Target, acyl carrier protein from Eisenbergiella: METVQEKVIHLIQKIGVEEEVKPEASLMDDLGLESLQIYTMLSDLEILFSIRIPEKVLMRVDTVQDMVNEIQKILGVS

Starting binder, a nanobody (VHH) numbered sequentially along its chain: EVQLVESGGGLVQPGGSLRLSCTASGMISSKNVMGWYRQAPGNQRELAATITSGGDLNYADSVKGRFTISRDKNTVYLQMNSLKPEDTAVYYCHLLLVDANNKVSVYWGQGTQVTVSS

Predicted structure:
Amino acid sequence: METVQEKVIHLIQKIGVEEEVKPEASLMDDLGLESLQIYTMLSDLEILFSIRIPEKVLMRVDTVQDMVNEIQKILGVS
Amino acid sequence: EVQLVESGGGLVQPGGSLRLSCTASGMISSKNVMGWYRQAPGNQRELAATITSGGDLNYADSVKGRFTISRDKNTVYLQMNSLKPEDTAVYYCHLLLVDANNKVSVYWGQGTQVTVSS
Repeated sequence: METVQEKVIHLIQKIGVEEEVKPEASLMDDLGLESLQIYTMLSDLEILFSIRIPEKVLMRVDTVQDMVNEIQKILGVS
Repeated sequence: EVQLVESGGGLVQPGGSLRLSCTASGMISSKNVMGWYRQAPGNQRELAATITSGGDLNYADSVKGRFTISRDKNTVYLQMNSLKPEDTAVYYCHLLLVDANNKVSVYWGQGTQVTVSS
């Protein structure tokens, strides 16, 4: 059983990033992801968590942890 | 342990309506996603509609405007209107939980058949 963070990290690692994917890593600057890869990542995350992730969320996302935090917000509080 | 109890489904003519329900029995975490996936013969299981504990909705494009998902605590409802033969599938209740330690668990119902045929 994996955490939300672990699931996000493993998904990003499967994109083909050679470096260890750490929560503090910048998607573009540290991990070298390009725009197309980032949009593909969003689509894959929507499938993984059964949610809709608005594209505007990317305006608030620099690091892996930022993406985790946005997913947690969408998963909500009951 | 969590159990999903589904009800609804059946045979309906094109243009008809059905309402599915699913209740999560047991204690579930406050952070969750509930909804319905469907699987037609020969196809992969696909998302039809989900709703988060915070009320955020996600519909497949093929059902927008015809299906409405709603929830009351641990029970989710899928109102299916203007049904088409293409909606024929087994509909599975889906629950994704995030616990206090941020661990993710996924649960599926047994499935209920929806058949849209004249």

The site combines the target's N-terminus (M1 to K7), the stretch from I47 to R52 where a helix gives way to a loop, and the C-terminal segment from Q72 to V77. Initially, the binder's CDR3 lies along the N-terminus, while CDR1 and CDR2 reach the C-terminal segment. Binder V33, Y37, L47, T50 and H94 surround target S50.

All structures and outcomes here are predictions from a structural model, unverified by experiment. Each variant edits the incumbent, the best binder so far, and is compared with it.

## Variant 1: K31->Y, L57->Y, V98->L

In CDR1, K31 hydrogen-bonds to target Q72 and rests against L75 and G76. L57 in CDR2 grazes target R52, and V98 in CDR3 leans on target V4. With these edits, the binder may well bind far less avidly. No reliable pose emerges, and the harm cannot be assigned to one edit. The starting binder remains the incumbent.

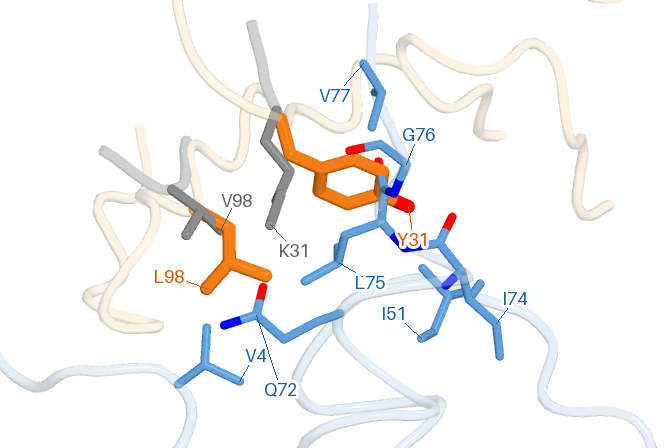
K31->Y and V98->L overlaid on the earlier pose near target V4, Q72 and L75, with old side chains gray, new ones orange and target residues blue. These views use one predicted model apiece and draw its polar contacts as dashes; a bond that most other predictions lack is treated as absent in the text.

## Variant 2: V104->L

V104 in CDR3 forms a backbone hydrogen bond with target E2 and nestles against V4 and K7. Should it become leucine, recognition is predicted to deteriorate sharply, leaving no dependable pose. Both residues are hydrophobic, so shape probably matters: valine is compact, and its beta branch favors an extended backbone.

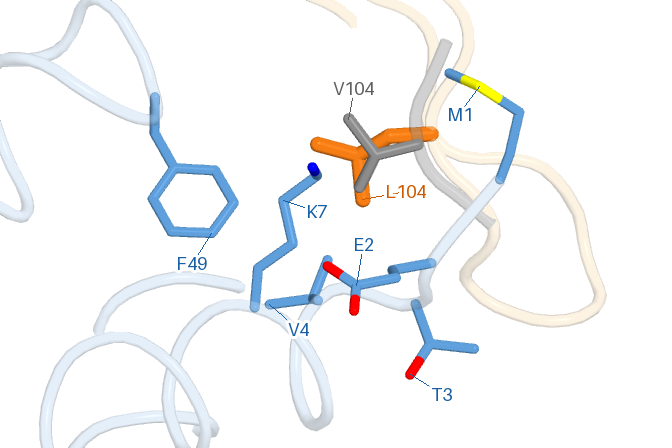
V104->L beside target E2, V4 and K7.

## Variant 3: V104->P

Proline now replaces the same valine, with its contacts to target E2, V4 and K7. The modelled binder holds the target far more loosely and has no settled placement. Proline lacks an amide hydrogen and constrains the chain, which plausibly disrupts the backbone pairing.

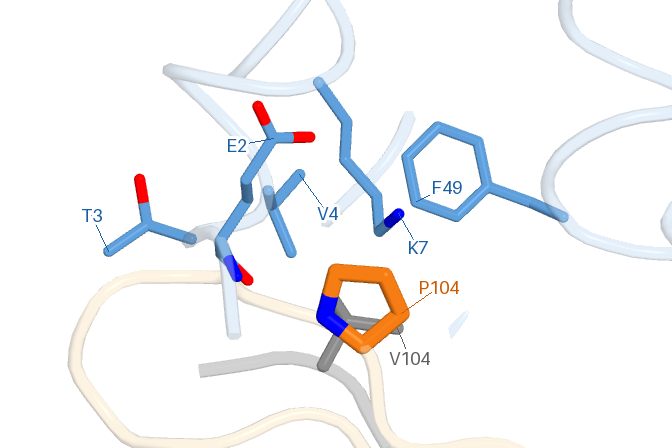
V104->P overlaid on the earlier pose near target E2, V4 and K7.

## Variant 4: V98->W

V98 makes a nonpolar contact with target V4. With tryptophan in place, predicted engagement is much worse than the incumbent's. The model cannot place the binder convincingly, perhaps because the indole is too large for this space.

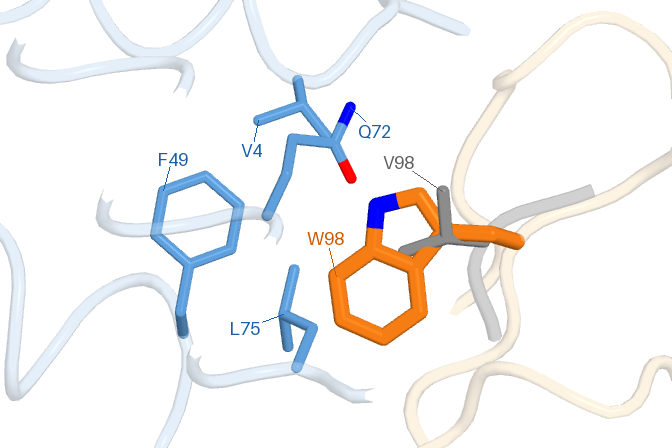
V98->W overlaid on the earlier pose near target V4, F49 and L75.

## Variant 5: V98->D

Here the valine against target V4 becomes aspartate. The computed result is far worse, again without a trustworthy pose. A carboxylate is costly to bury against hydrocarbon, so position 98 seems to need both modest size and nonpolar character.

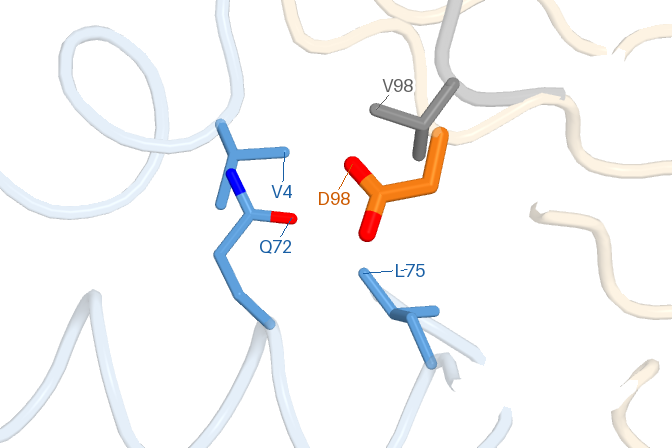
V98->D overlaid on the earlier pose near target V4, Q72 and L75.

## Variant 6: S30->T, N32->S

Both positions lie in CDR1, where S30 brushes target V77 and N32 brushes L75. This variant is predicted to leave the binder better able to bind, and becomes the incumbent.

The edited residues still make only glancing contact. The gains appear in CDR2: binder T52 hydrogen-bonds to the backbone of target I74 and meets L75, while binder D56 settles against I74. The pair may act indirectly, by adjusting how the neighboring loops sit.

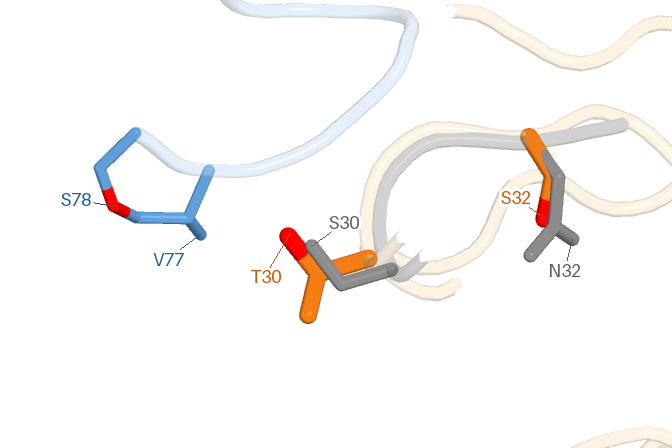
S30->T and N32->S near target V77 and S78.

## Variant 7: T50->I, G54->N, S105->G

In CDR2, T50 hydrogen-bonds to the backbone of target S50, and G54 skims L75 and G76. S105 in CDR3 grazes target M1. With these edits, the binder may well lose much of its avidity. No credible pose remains. Isoleucine removes a hydrogen-bonding hydroxyl, but any of the edits could contribute.

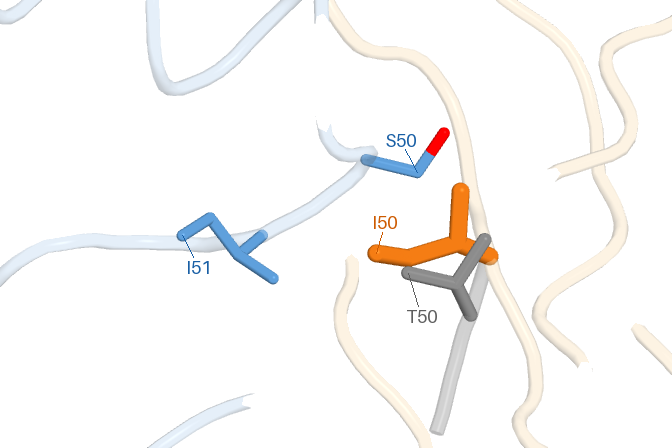
T50->I beside target S50 and I51.

## Variant 8: N58->D

N58 in CDR2 hydrogen-bonds to the backbone of target I51 and lies against I51 and R52. Should aspartate replace it, recognition is expected to deteriorate severely. The model finds no firm pose. Although a negative charge might seem suited to R52, aspartate cannot donate a hydrogen bond as the amide can, which may be the more important property.

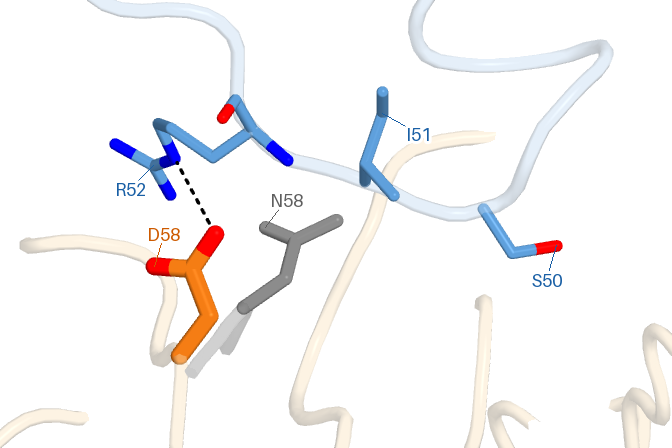
N58->D beside target S50, I51 and R52.

## Variant 9: S105->G

S105, in light contact with target M1, now changes alone. The binder is predicted to bind far more loosely.

G105 grazes target M1 and K7, and the pose shifts. Binder Y37 leaves target S50 for I47, and binder K31 loses its bond to Q72. New contacts from binder V98 to target V77 and binder D99 to target M1 do not compensate. Glycine may make CDR3 too flexible, and this edit could by itself account for variant 7.

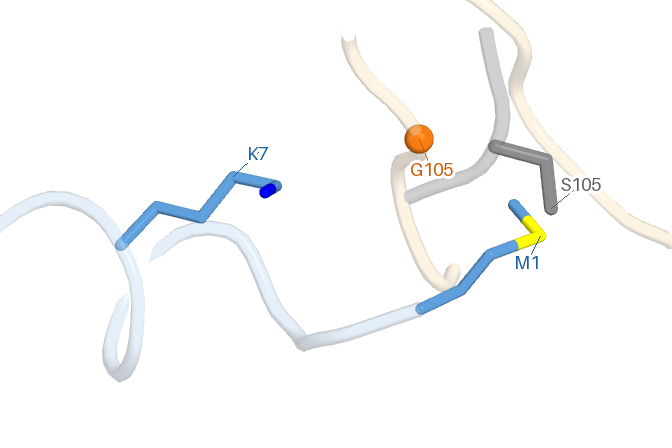
S105->G near target M1 and K7.

## Variant 10: D56->S, D99->R, K103->A

D56 in CDR2 rests on target I74. In CDR3, D99 has no steady partner, and K103 lies across target M1 and T3. With these edits in place, modelled engagement about matches that of the incumbent, which is kept.

S56 only brushes target I74, R99 brushes M1, and A103 retains M1 but not T3. Binder N102 loses its bond to target Q72. These contacts appear to have some slack, although opposing effects could cancel.

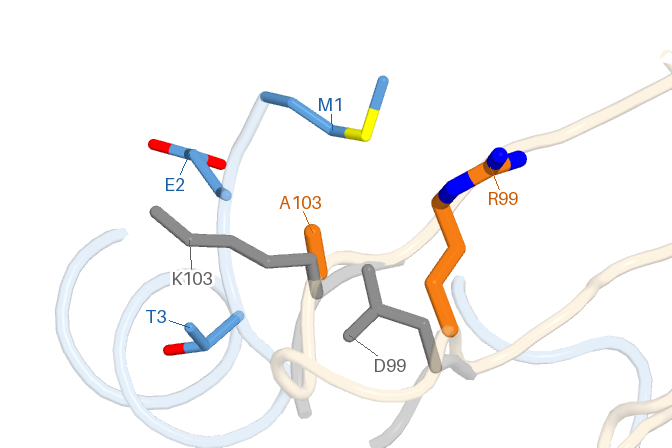
K103->A and D99->R near target M1, E2 and T3.

## Variant 11: T50->D, D56->S

T50 bonds to the backbone of target S50, and D56 contacts target I74. The prediction is far worse, with no reliable pose. Since D56->S was tolerated within variant 10, suspicion falls on T50->D, though it is not tested alone. Like isoleucine, aspartate lacks threonine's hydroxyl donor.

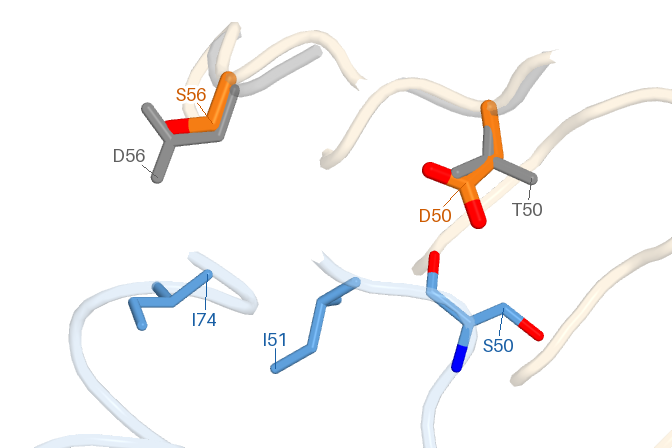
T50->D and D56->S overlaid on the earlier pose near target S50, I51 and I74.

## Variant 12: G54->S, H94->N

G54 skims target L75 and G76, while H94 in CDR3 hydrogen-bonds to target S50. This variant is predicted to be much less able to bind, and yields no dependable pose. The shorter asparagine may fail to reach S50, but the glycine replacement cannot be ruled out.

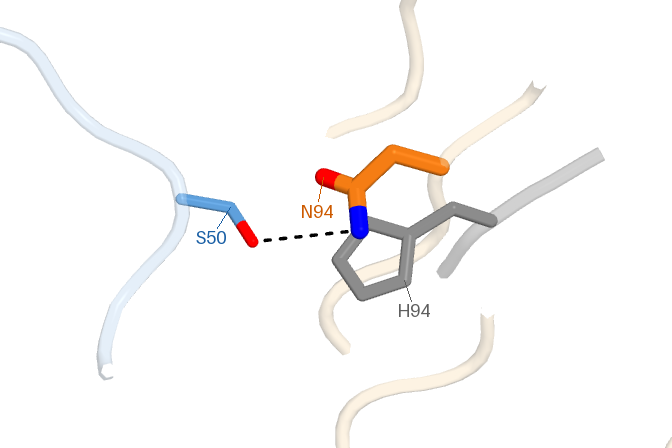
H94->N beside target S50.

## Variant 13: N102->T

N102 in CDR3 pairs its backbone with that of target V4 and also hydrogen-bonds to Q72. With threonine, the binder may well bind about as before, so the incumbent stays.

The backbone bond survives, but neither T102 nor binder K31 bonds to target Q72. Binder T52 also loses its hold on target I74 and L75. These interactions therefore seem dispensable.

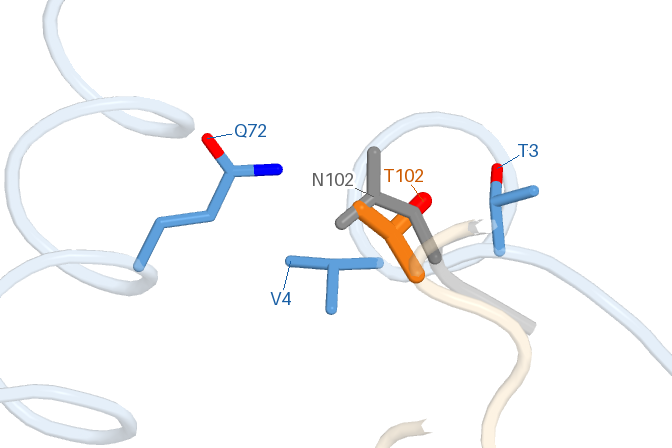
N102->T near target T3, V4 and Q72.

## Variant 14: N102->L

The same asparagine, bonded to target V4 and Q72, becomes leucine. With this edit, recognition is predicted to improve, and the variant becomes the incumbent.

L102 keeps the backbone bond and reaches target V77, as does binder V98. Binder K103 gains a hydrogen bond to the backbone of target M1. The losses match those seen with threonine, so the advantage plausibly comes from the longer hydrophobic side chain covering V77.

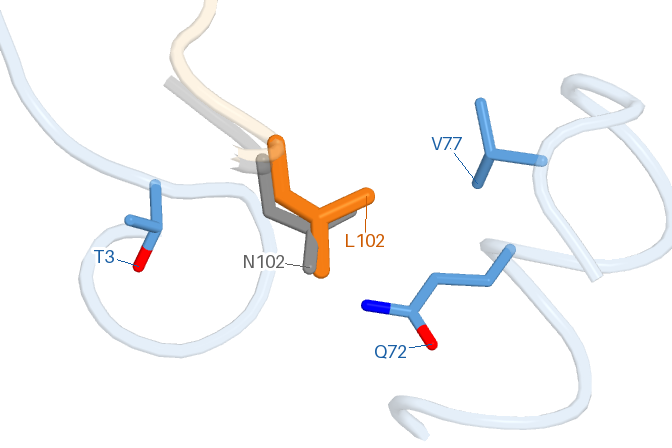
N102->L near target T3, Q72 and V77.

## Variant 15: K31->G, G54->D, D56->Y

K31 now lies against target G76 and V77, G54 has no steady partner, and D56 only grazes target I74. The edited binder is predicted to bind more tightly, and takes over as incumbent.

Y56 rests against target I74, D54 skims K73 and G76, and G31 lightly contacts L75 to V77. Binder S32 and S53 gain hydrogen bonds to the backbone of target L75, although binder L102 leaves V77. An aromatic ring suits isoleucine, and removing the lysine may let CDR1 approach more closely, but their shares cannot be separated.

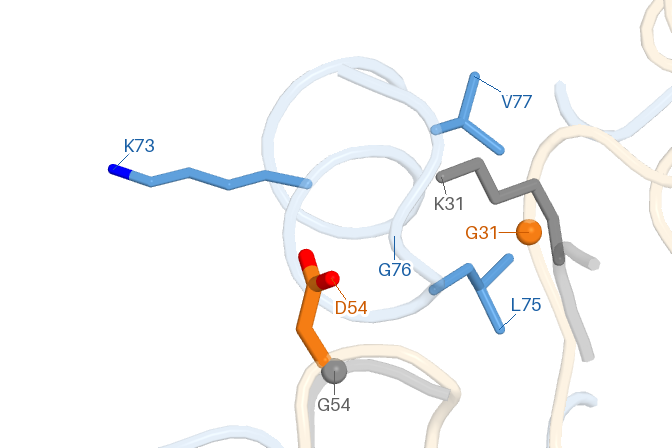
K31->G and G54->D near target K73, L75, G76 and V77.

## Variant 16: S105->T

S105 brushes target M1. With threonine in place, predicted engagement is about as good as the incumbent's, and the serine stays. The light contact persists. Given the glycine result, a small side chain here may matter mainly for restraining the backbone.

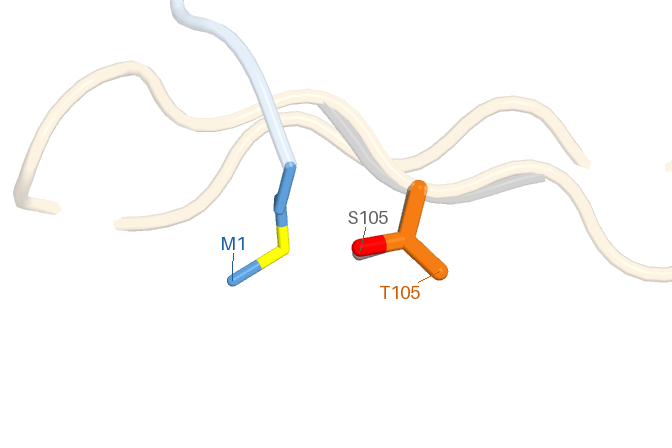
S105->T near target M1.

## Variant 17: L96->R

L96 in CDR3 sits against the ring of target F49. The computed outcome is far worse, without a credible pose. Arginine probably forces a long, charged side chain into a space suited to hydrocarbon.

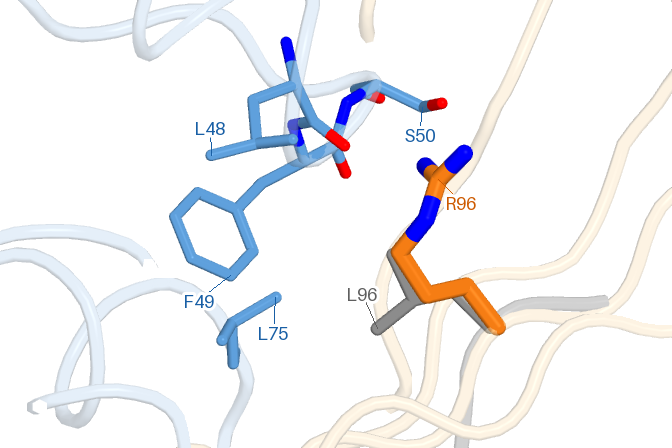
L96->R overlaid on the earlier pose near target L48, F49 and S50.

## Variant 18: S32->F, D54->N

S32 pairs its backbone with that of target L75, and D54 skims target K73 and G76. This variant is expected to bind about as well as the incumbent, which is retained.

F32 preserves the backbone bond, while N54 bonds to the backbone of target K73 and rests on G76. Binder T30 bonds to the backbone of target S78, and binder V33 meets target I51 and L75. The contacts do not explain why these additions bring no clear gain.

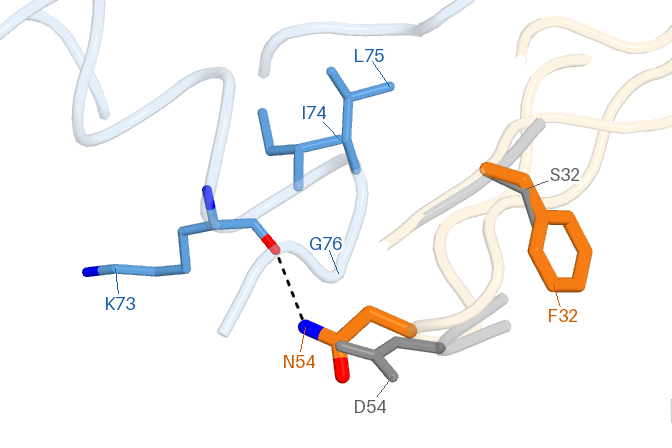
D54->N and S32->F near target K73, I74, L75 and G76.

## Variant 19: V104->N

V104 still pairs with target E2 and fits against V4 and K7. With asparagine, the binder may well bind far less avidly, and no reliable pose is found. A polar amide presumably replaces valine's nonpolar contact poorly, and like leucine and proline, it lacks the beta branch.

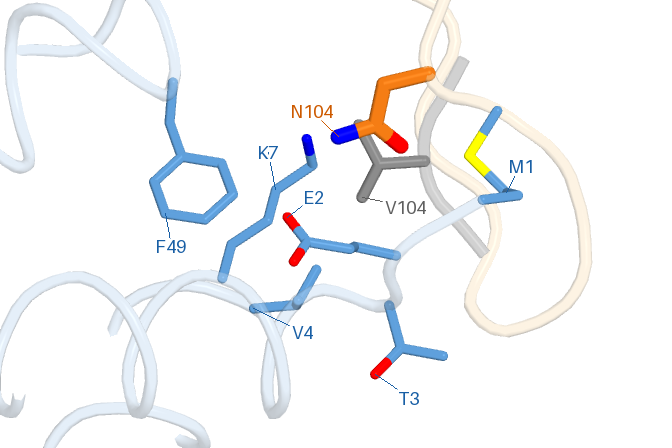
V104->N beside target E2, V4 and K7.

## What the target asks of a binder

The best design is variant 15, carrying S30->T, K31->G, N32->S, G54->D, D56->Y and N102->L. It is predicted to bind far better than the starting binder, with a confidently modelled interface.

Final sequence: EVQLVESGGGLVQPGGSLRLSCTASGMISTGSVMGWYRQAPGNQRELAATITSDGYLNYADSVKGRFTISRDKNTVYLQMNSLKPEDTAVYYCHLLLVDANLKVSVYWGQGTQVTVSS

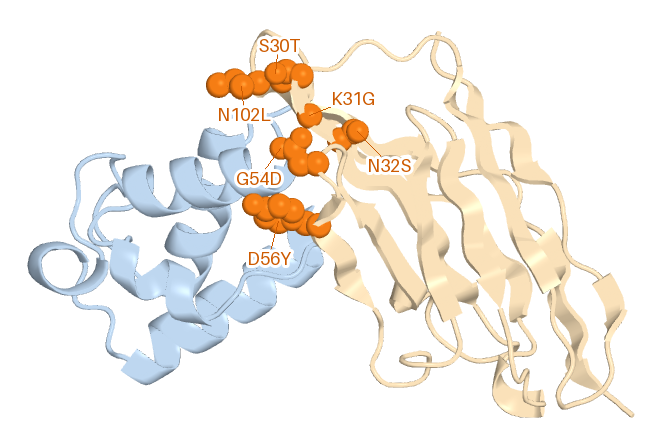
The final complex, with the target pale blue, the binder pale orange and side chains that differ from the start as orange spheres.

The predictions favor a polar network around target S50 and I51, supplied by binder Y37, T50, H94 and the amide of N58. Beside it, they favor compact hydrophobic residues: binder L96 against target F49, V98 against V4 and V77, and V104 against V4 and K7. Binder positions 102 and 104 pair with the target's N-terminal backbone, with leucine preferred at 102 and valine at 104.

The target's C-terminal segment allows more variety. The favored arrangement has binder S32 and S53 bonding to the backbone of target L75, and binder Y56 covering I74. Bonds to target Q72 appear unnecessary.

The predictions argue against charge at binder positions 58, 96 and 98, great bulk at 98, glycine at 105, and replacing V104. More tentatively, they discourage disturbing T50 or H94.